# Fitting a nanobody to a mixed acidic and hydrophobic surface

How can one binder satisfy clustered carboxylates, nonpolar side chains and exposed backbone groups at once? Each needs a different partner, and burying a polar group without one is costly. That is the problem posed by this site on a bacterial dinitrogenase iron-molybdenum cofactor biosynthesis domain-containing protein.

Target sequence: MKFAFLILGDFNEKTDRALIHGGSAQIIGVADMEEAVHVAKELCTKGIGCIELCGAFGEKGARRIIEATGNTIPIGYITHLAEQDGVYKAAFSN

Starting nanobody: DVQLQASGGGSVQAGGSLRLSCVASQNPSDFLDMGWYRQVPGSQRERVALIANDFPFYAGSVEGRFTISRDNAKNSIYLQMNNLKPEDSAVYYCRAGLRTVYWGQGTQVTVSS

All structures and binding effects here come from computation, not experiment. Numbering runs sequentially along each chain, without an antibody scheme. Each mutant is made from and compared with the reference, the best design so far.

## F57P

Q: Binder F57, in CDR2, rests against target L8, G9 and A56. What does proline do here?

A: Predicted binding is much weaker, and no reliable pose emerges. Proline probably cannot fill the aromatic ring's space, and it also constrains the backbone.

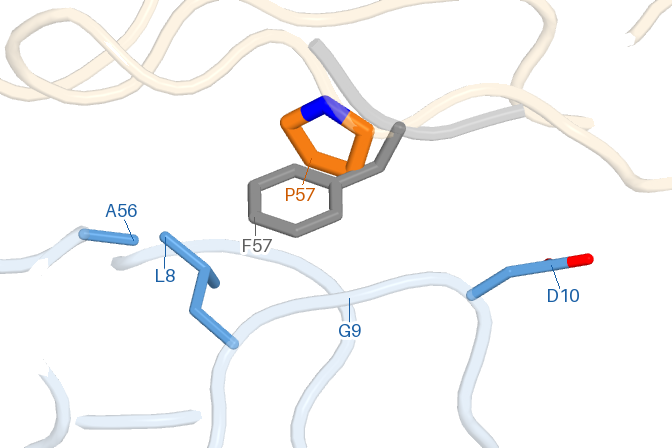
F57P near target L8, G9, D10 and A56, with the old side chain gray, the new one orange and target residues blue. The close-ups each come from a single predicted structure, whose polar contacts are dashed; the text counts only contacts that most of the models share.

## L50F

Q: Binder L50, in CDR2, contacts target L8. How does a larger hydrophobic residue fare?

A: It comes out far behind in the prediction. F50 meets target G9 instead, binder N53 changes partners, and binder F31 loses its backbone hydrogen bond to target K60. The ring may be bulky enough to shift the interface.

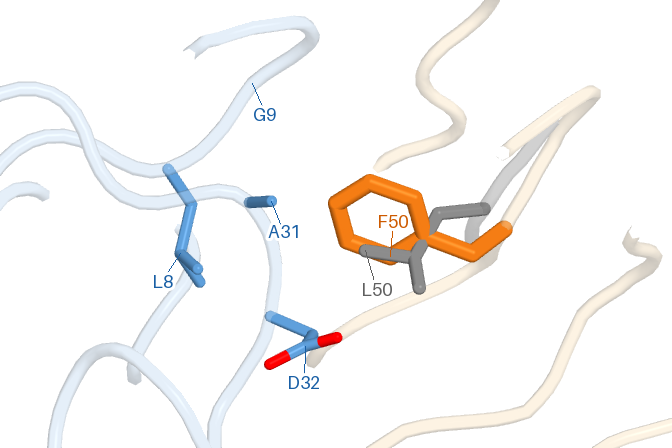
L50F beside target L8, G9, A31 and D32.

## L50R

Q: What if the same leucine, against target L8, becomes arginine?

A: The modelled interaction gets far weaker, with no dependable pose. Despite nearby target acids, this spot seems to suit a compact, nonpolar side chain.

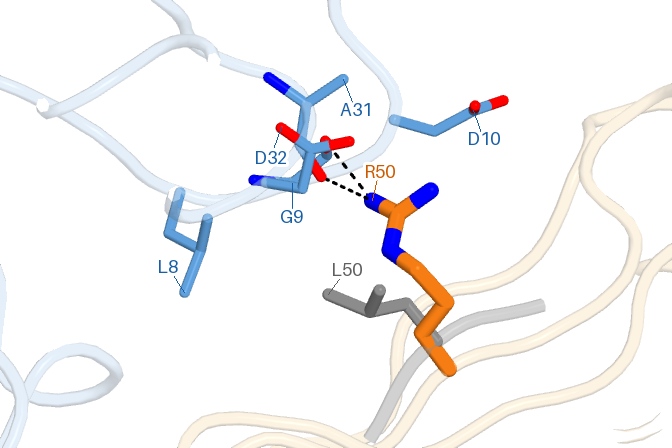
L50R near target L8, D10 and D32.

## N53D

Q: Binder N53, in CDR2, hydrogen-bonds to the backbone of target A56 and F57. What follows when its amide becomes a carboxylate?

A: Predicted binding is about the same, so the reference stays. D53 lies against target G58 without either bond, suggesting that they are dispensable or that the new contact compensates.

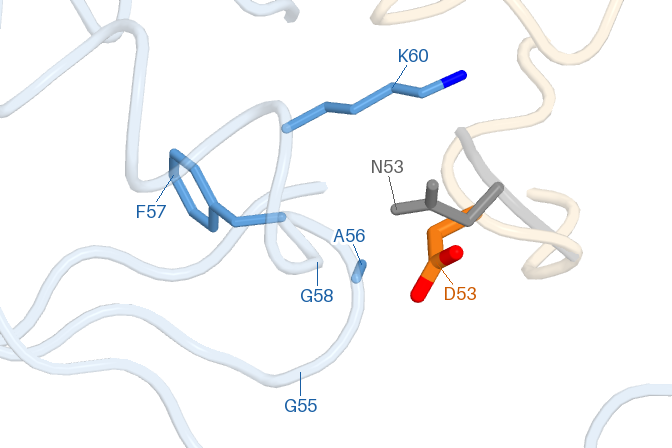
N53D beside target A56, F57 and G58.

## F55N

Q: Binder F55, in CDR2, nestles against target A56, Y88 and F92. What is the effect of asparagine?

A: The substitution is expected to reduce affinity sharply, and the binder's placement becomes uncertain. A small amide is probably a poor replacement for a ring among these hydrophobic neighbours.

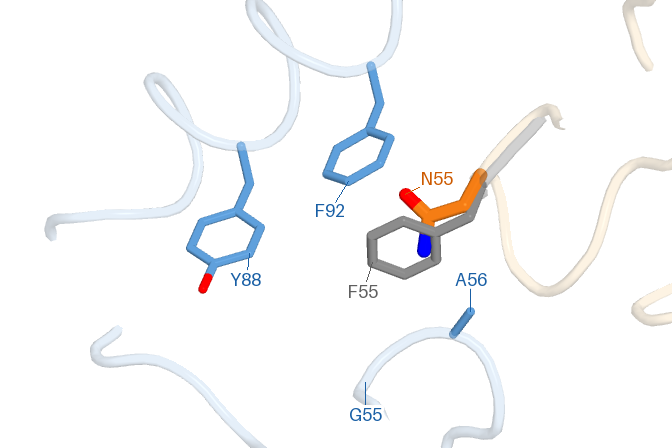
F55N laid onto the earlier design's pose, near target A56, Y88 and F92.

## F57V

Q: Valine keeps binder position 57 hydrophobic. How does it compare with phenylalanine against target L8, G9 and A56?

A: The mutant comes out behind in the prediction. V57 touches target L8, G9 and D10 but not A56, and binder N53 loses its bonds to the target backbone. As with proline, the smaller side chain probably underfills the site.

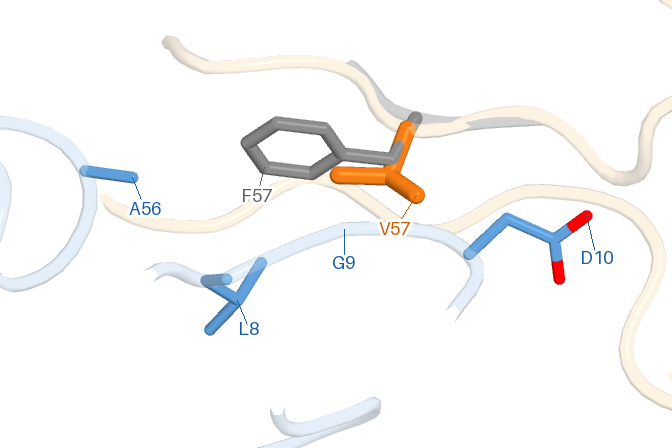
V57 replacing F57 near target L8, G9, D10 and A56.

## P56Y

Q: Binder P56, in CDR2, leans on target F92. What happens with tyrosine?

A: The modelled interaction gets stronger, and this mutant becomes the reference. Y56 lies against target N94, which also gains a hydrogen bond from the backbone of binder framework residue I68. Engaging the target's C-terminus may outweigh a newly close pair of like charges, binder D33 and target D32.

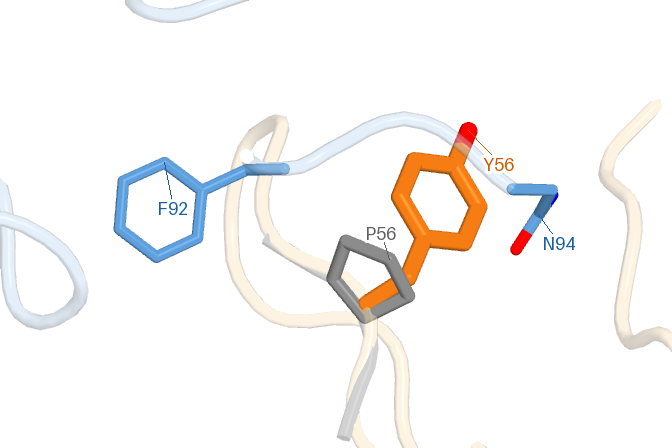
P56Y beside target F92 and N94.

## F55V + Y56L

Q: Binder F55 now contacts target G55, A56 and F92, while Y56 contacts target N94. What if both become aliphatic?

A: Predicted binding is far weaker. V55 keeps target A56 and F92, and L56 touches S93 and N94 while bonding backbone to backbone with F92. However, binder N53 shifts and F31 loses its bond to target K60. Lost aromatic surface is a plausible cause, though neither substitution is tested alone.

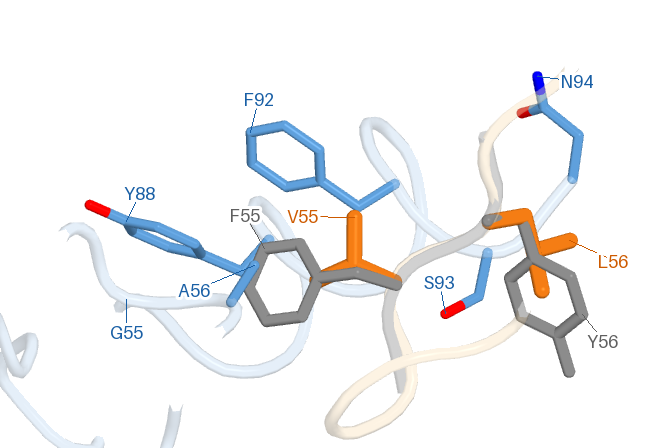
F55V + Y56L near target A56, F92, S93 and N94.

## L32Q + F55V

Q: Binder L32, in CDR1, sits against target M33, K60 and R64, and binder F55 against G55, A56 and F92. How do glutamine and valine fare?

A: The pair comes out far behind in the prediction and yields no trustworthy pose. Both substitutions remove nonpolar surface, but their contributions cannot be separated.

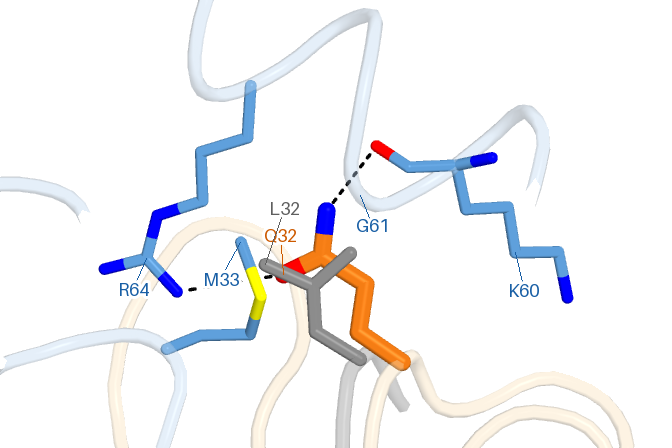
L32Q near target M33, K60, G61 and R64.

## N53Q + Y58D

Q: In CDR2, binder N53 bonds to the backbone of target A56 and F57, and binder Y58 hydrogen-bonds to target N94. What do a longer amide and an acid do?

A: Together they are expected to reduce affinity. Q53 rests on target F57 and G58, while D58 only grazes target D10, and both residues' earlier hydrogen bonds vanish. Since N53D is tolerated, losing Y58 may matter more, but that is an inference.

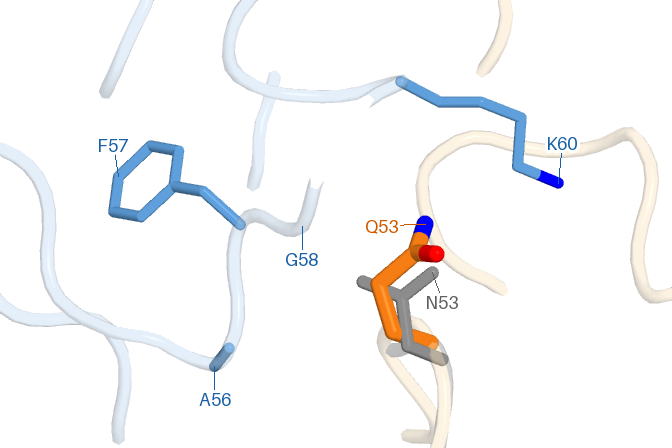
N53Q beside target A56, F57, G58 and K60.

## S29E

Q: Binder S29, in CDR1, hydrogen-bonds through its backbone to target K60. What does a negative charge change?

A: Predicted binding holds level, and the reference stays. E29 keeps the backbone bond and forms no salt bridge, so the side chain seems to matter little.

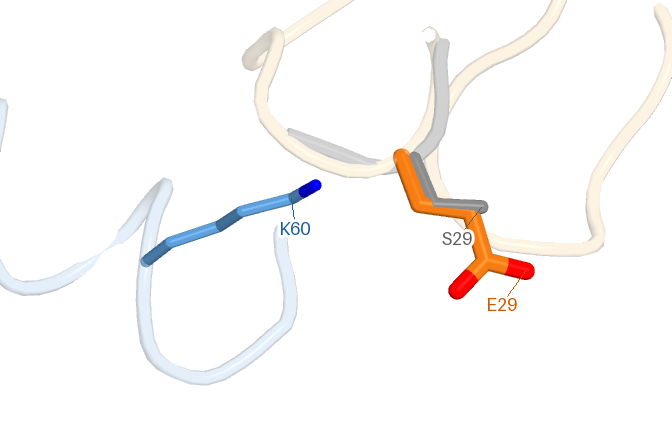
S29E next to target K60.

## A52M + A59Y

Q: In CDR2, binder A52 only brushes target L8 and A56, and binder A59 only brushes D10. What happens when both grow?

A: The mutant comes out ahead in the prediction and becomes the reference. M52 meets target L8 and M33, while Y59 lies against D10 and A31 and hydrogen-bonds to the A31 backbone. Binder R47 trades a salt bridge with target D10 for bridges with D32 and E35. Filling spare space probably helps, although the credit belongs to the pair.

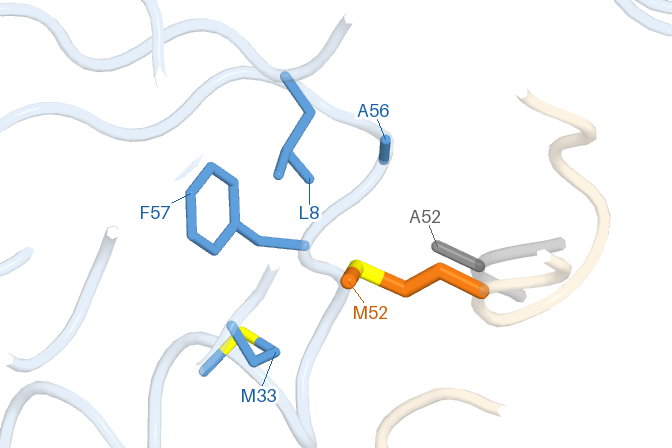
A52M among target L8, M33, A56 and F57.

## G97D

Q: Binder G97, in CDR3, has no lasting contact with the target. What does aspartate do?

A: The substitution is expected to enhance affinity, so it joins the reference. D97 makes only glancing contact with target M33 and E34, the latter also acidic. These contacts do not explain the gain.

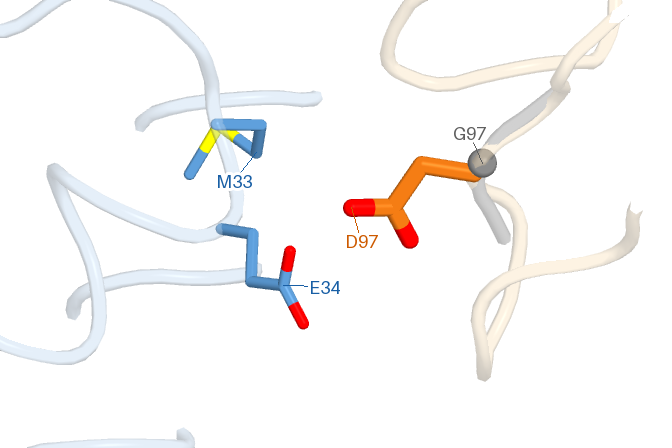
G97D near target M33 and E34.

## Y56N + Y58T

Q: Binder Y56 lies against target N94, and Y58 hydrogen-bonds to it. How do smaller polar residues compare?

A: The modelled interaction gets weaker. N56 bonds to the backbone of target S93, T58 scarcely reaches D10, and binder I68 loses its bond to N94. The pair probably loosens the hold on the target's C-terminus.

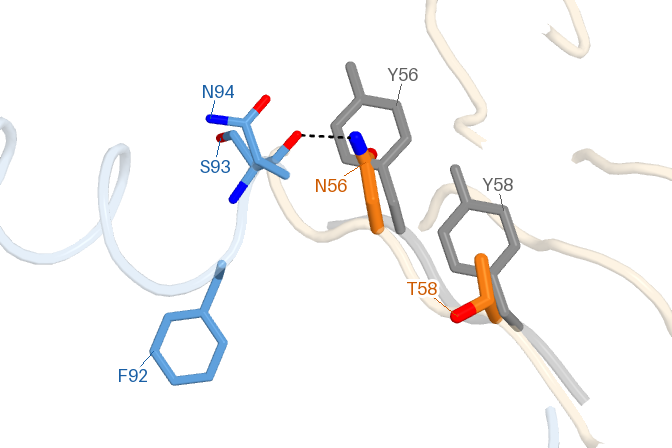
Y56N + Y58T near target F92, S93 and N94.

## V101L

Q: Binder V101, in CDR3, now just skims target E34. What does leucine's extra reach do?

A: The two come out even in the prediction, and valine stays. L101 does settle against target E34, but nonpolar contact with an acidic residue may be worth little.

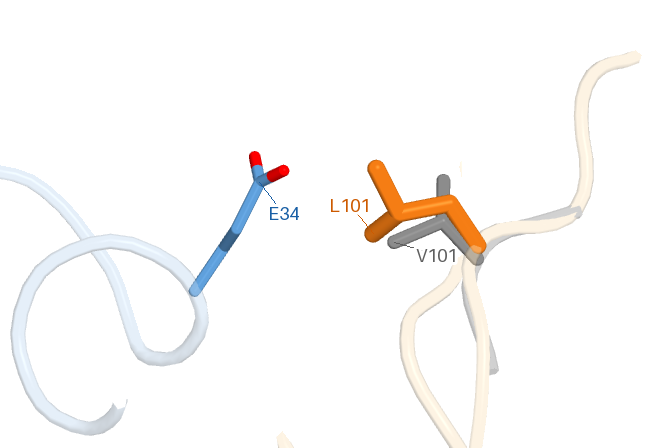
V101L beside target E34.

## D97Y

Q: Binder D97 lightly touches target M33 and E34. What if it becomes tyrosine?

A: Predicted binding is essentially unchanged, so aspartate stays. Y97 contacts both residues more fully, but binder M52 loses target A56, and binder R99 approaches the like-charged target R64. These effects may cancel, and a negative charge appears unnecessary here.

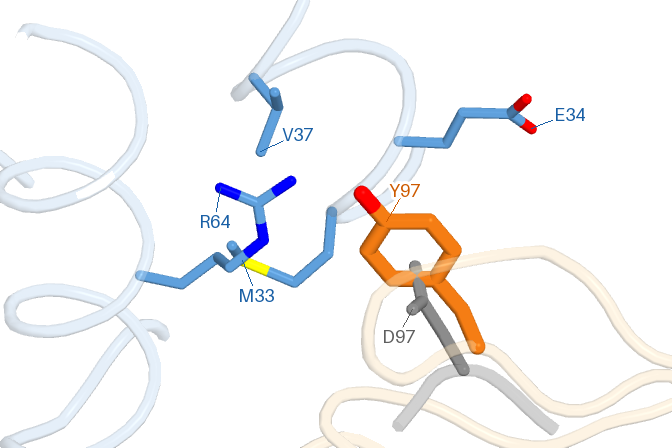
D97Y near target M33, E34, V37 and R64.

## The overall best design

The best design carries A52M + P56Y + A59Y + G97D. Its predicted binding is much stronger than the starting nanobody's, and its interface is modelled with confidence.

Final nanobody: DVQLQASGGGSVQAGGSLRLSCVASQNPSDFLDMGWYRQVPGSQRERVALIMNDFYFYYGSVEGRFTISRDNAKNSIYLQMNNLKPEDSAVYYCRADLRTVYWGQGTQVTVSS

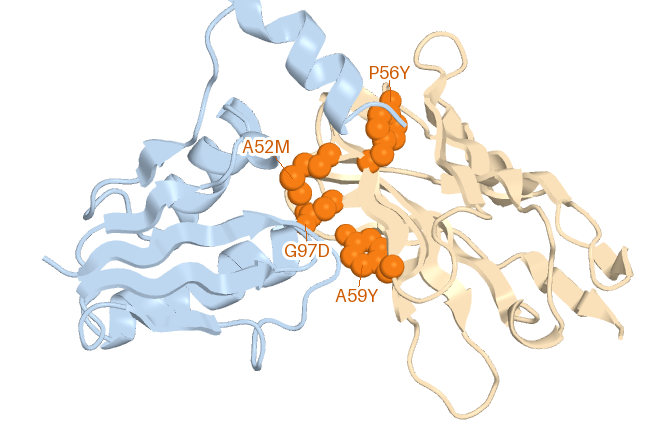
The whole final complex, with the target pale blue, the binder pale orange and side chains that differ from the start as orange spheres.

## What this target wants from a binder

The predictions favor a largely hydrophobic CDR2. Binder F55 covers target G55, A56 and F92, binder F57 covers L8, G9 and A56, and position 50 does best with leucine among the residues tried. Tyrosine at binder position 56 engages target N94, apparently helped by Y58, while M52 and Y59 together extend contact around target L8, M33, D10 and A31.

Around this core, binder L32 rests on target M33, K60 and R64. Binder R47, R95 and R99 pair with target D32, E34, E35 and E67, although these arginines are never varied. Aspartate or tyrosine at binder position 97 appears preferable to glycine, and positions 29, 53 and 101 tolerate the single substitutions tried.

The predictions argue against shrinking binder F55 or F57, putting a ring or a positive charge at position 50, and replacing both Y56 and Y58 with small polar residues.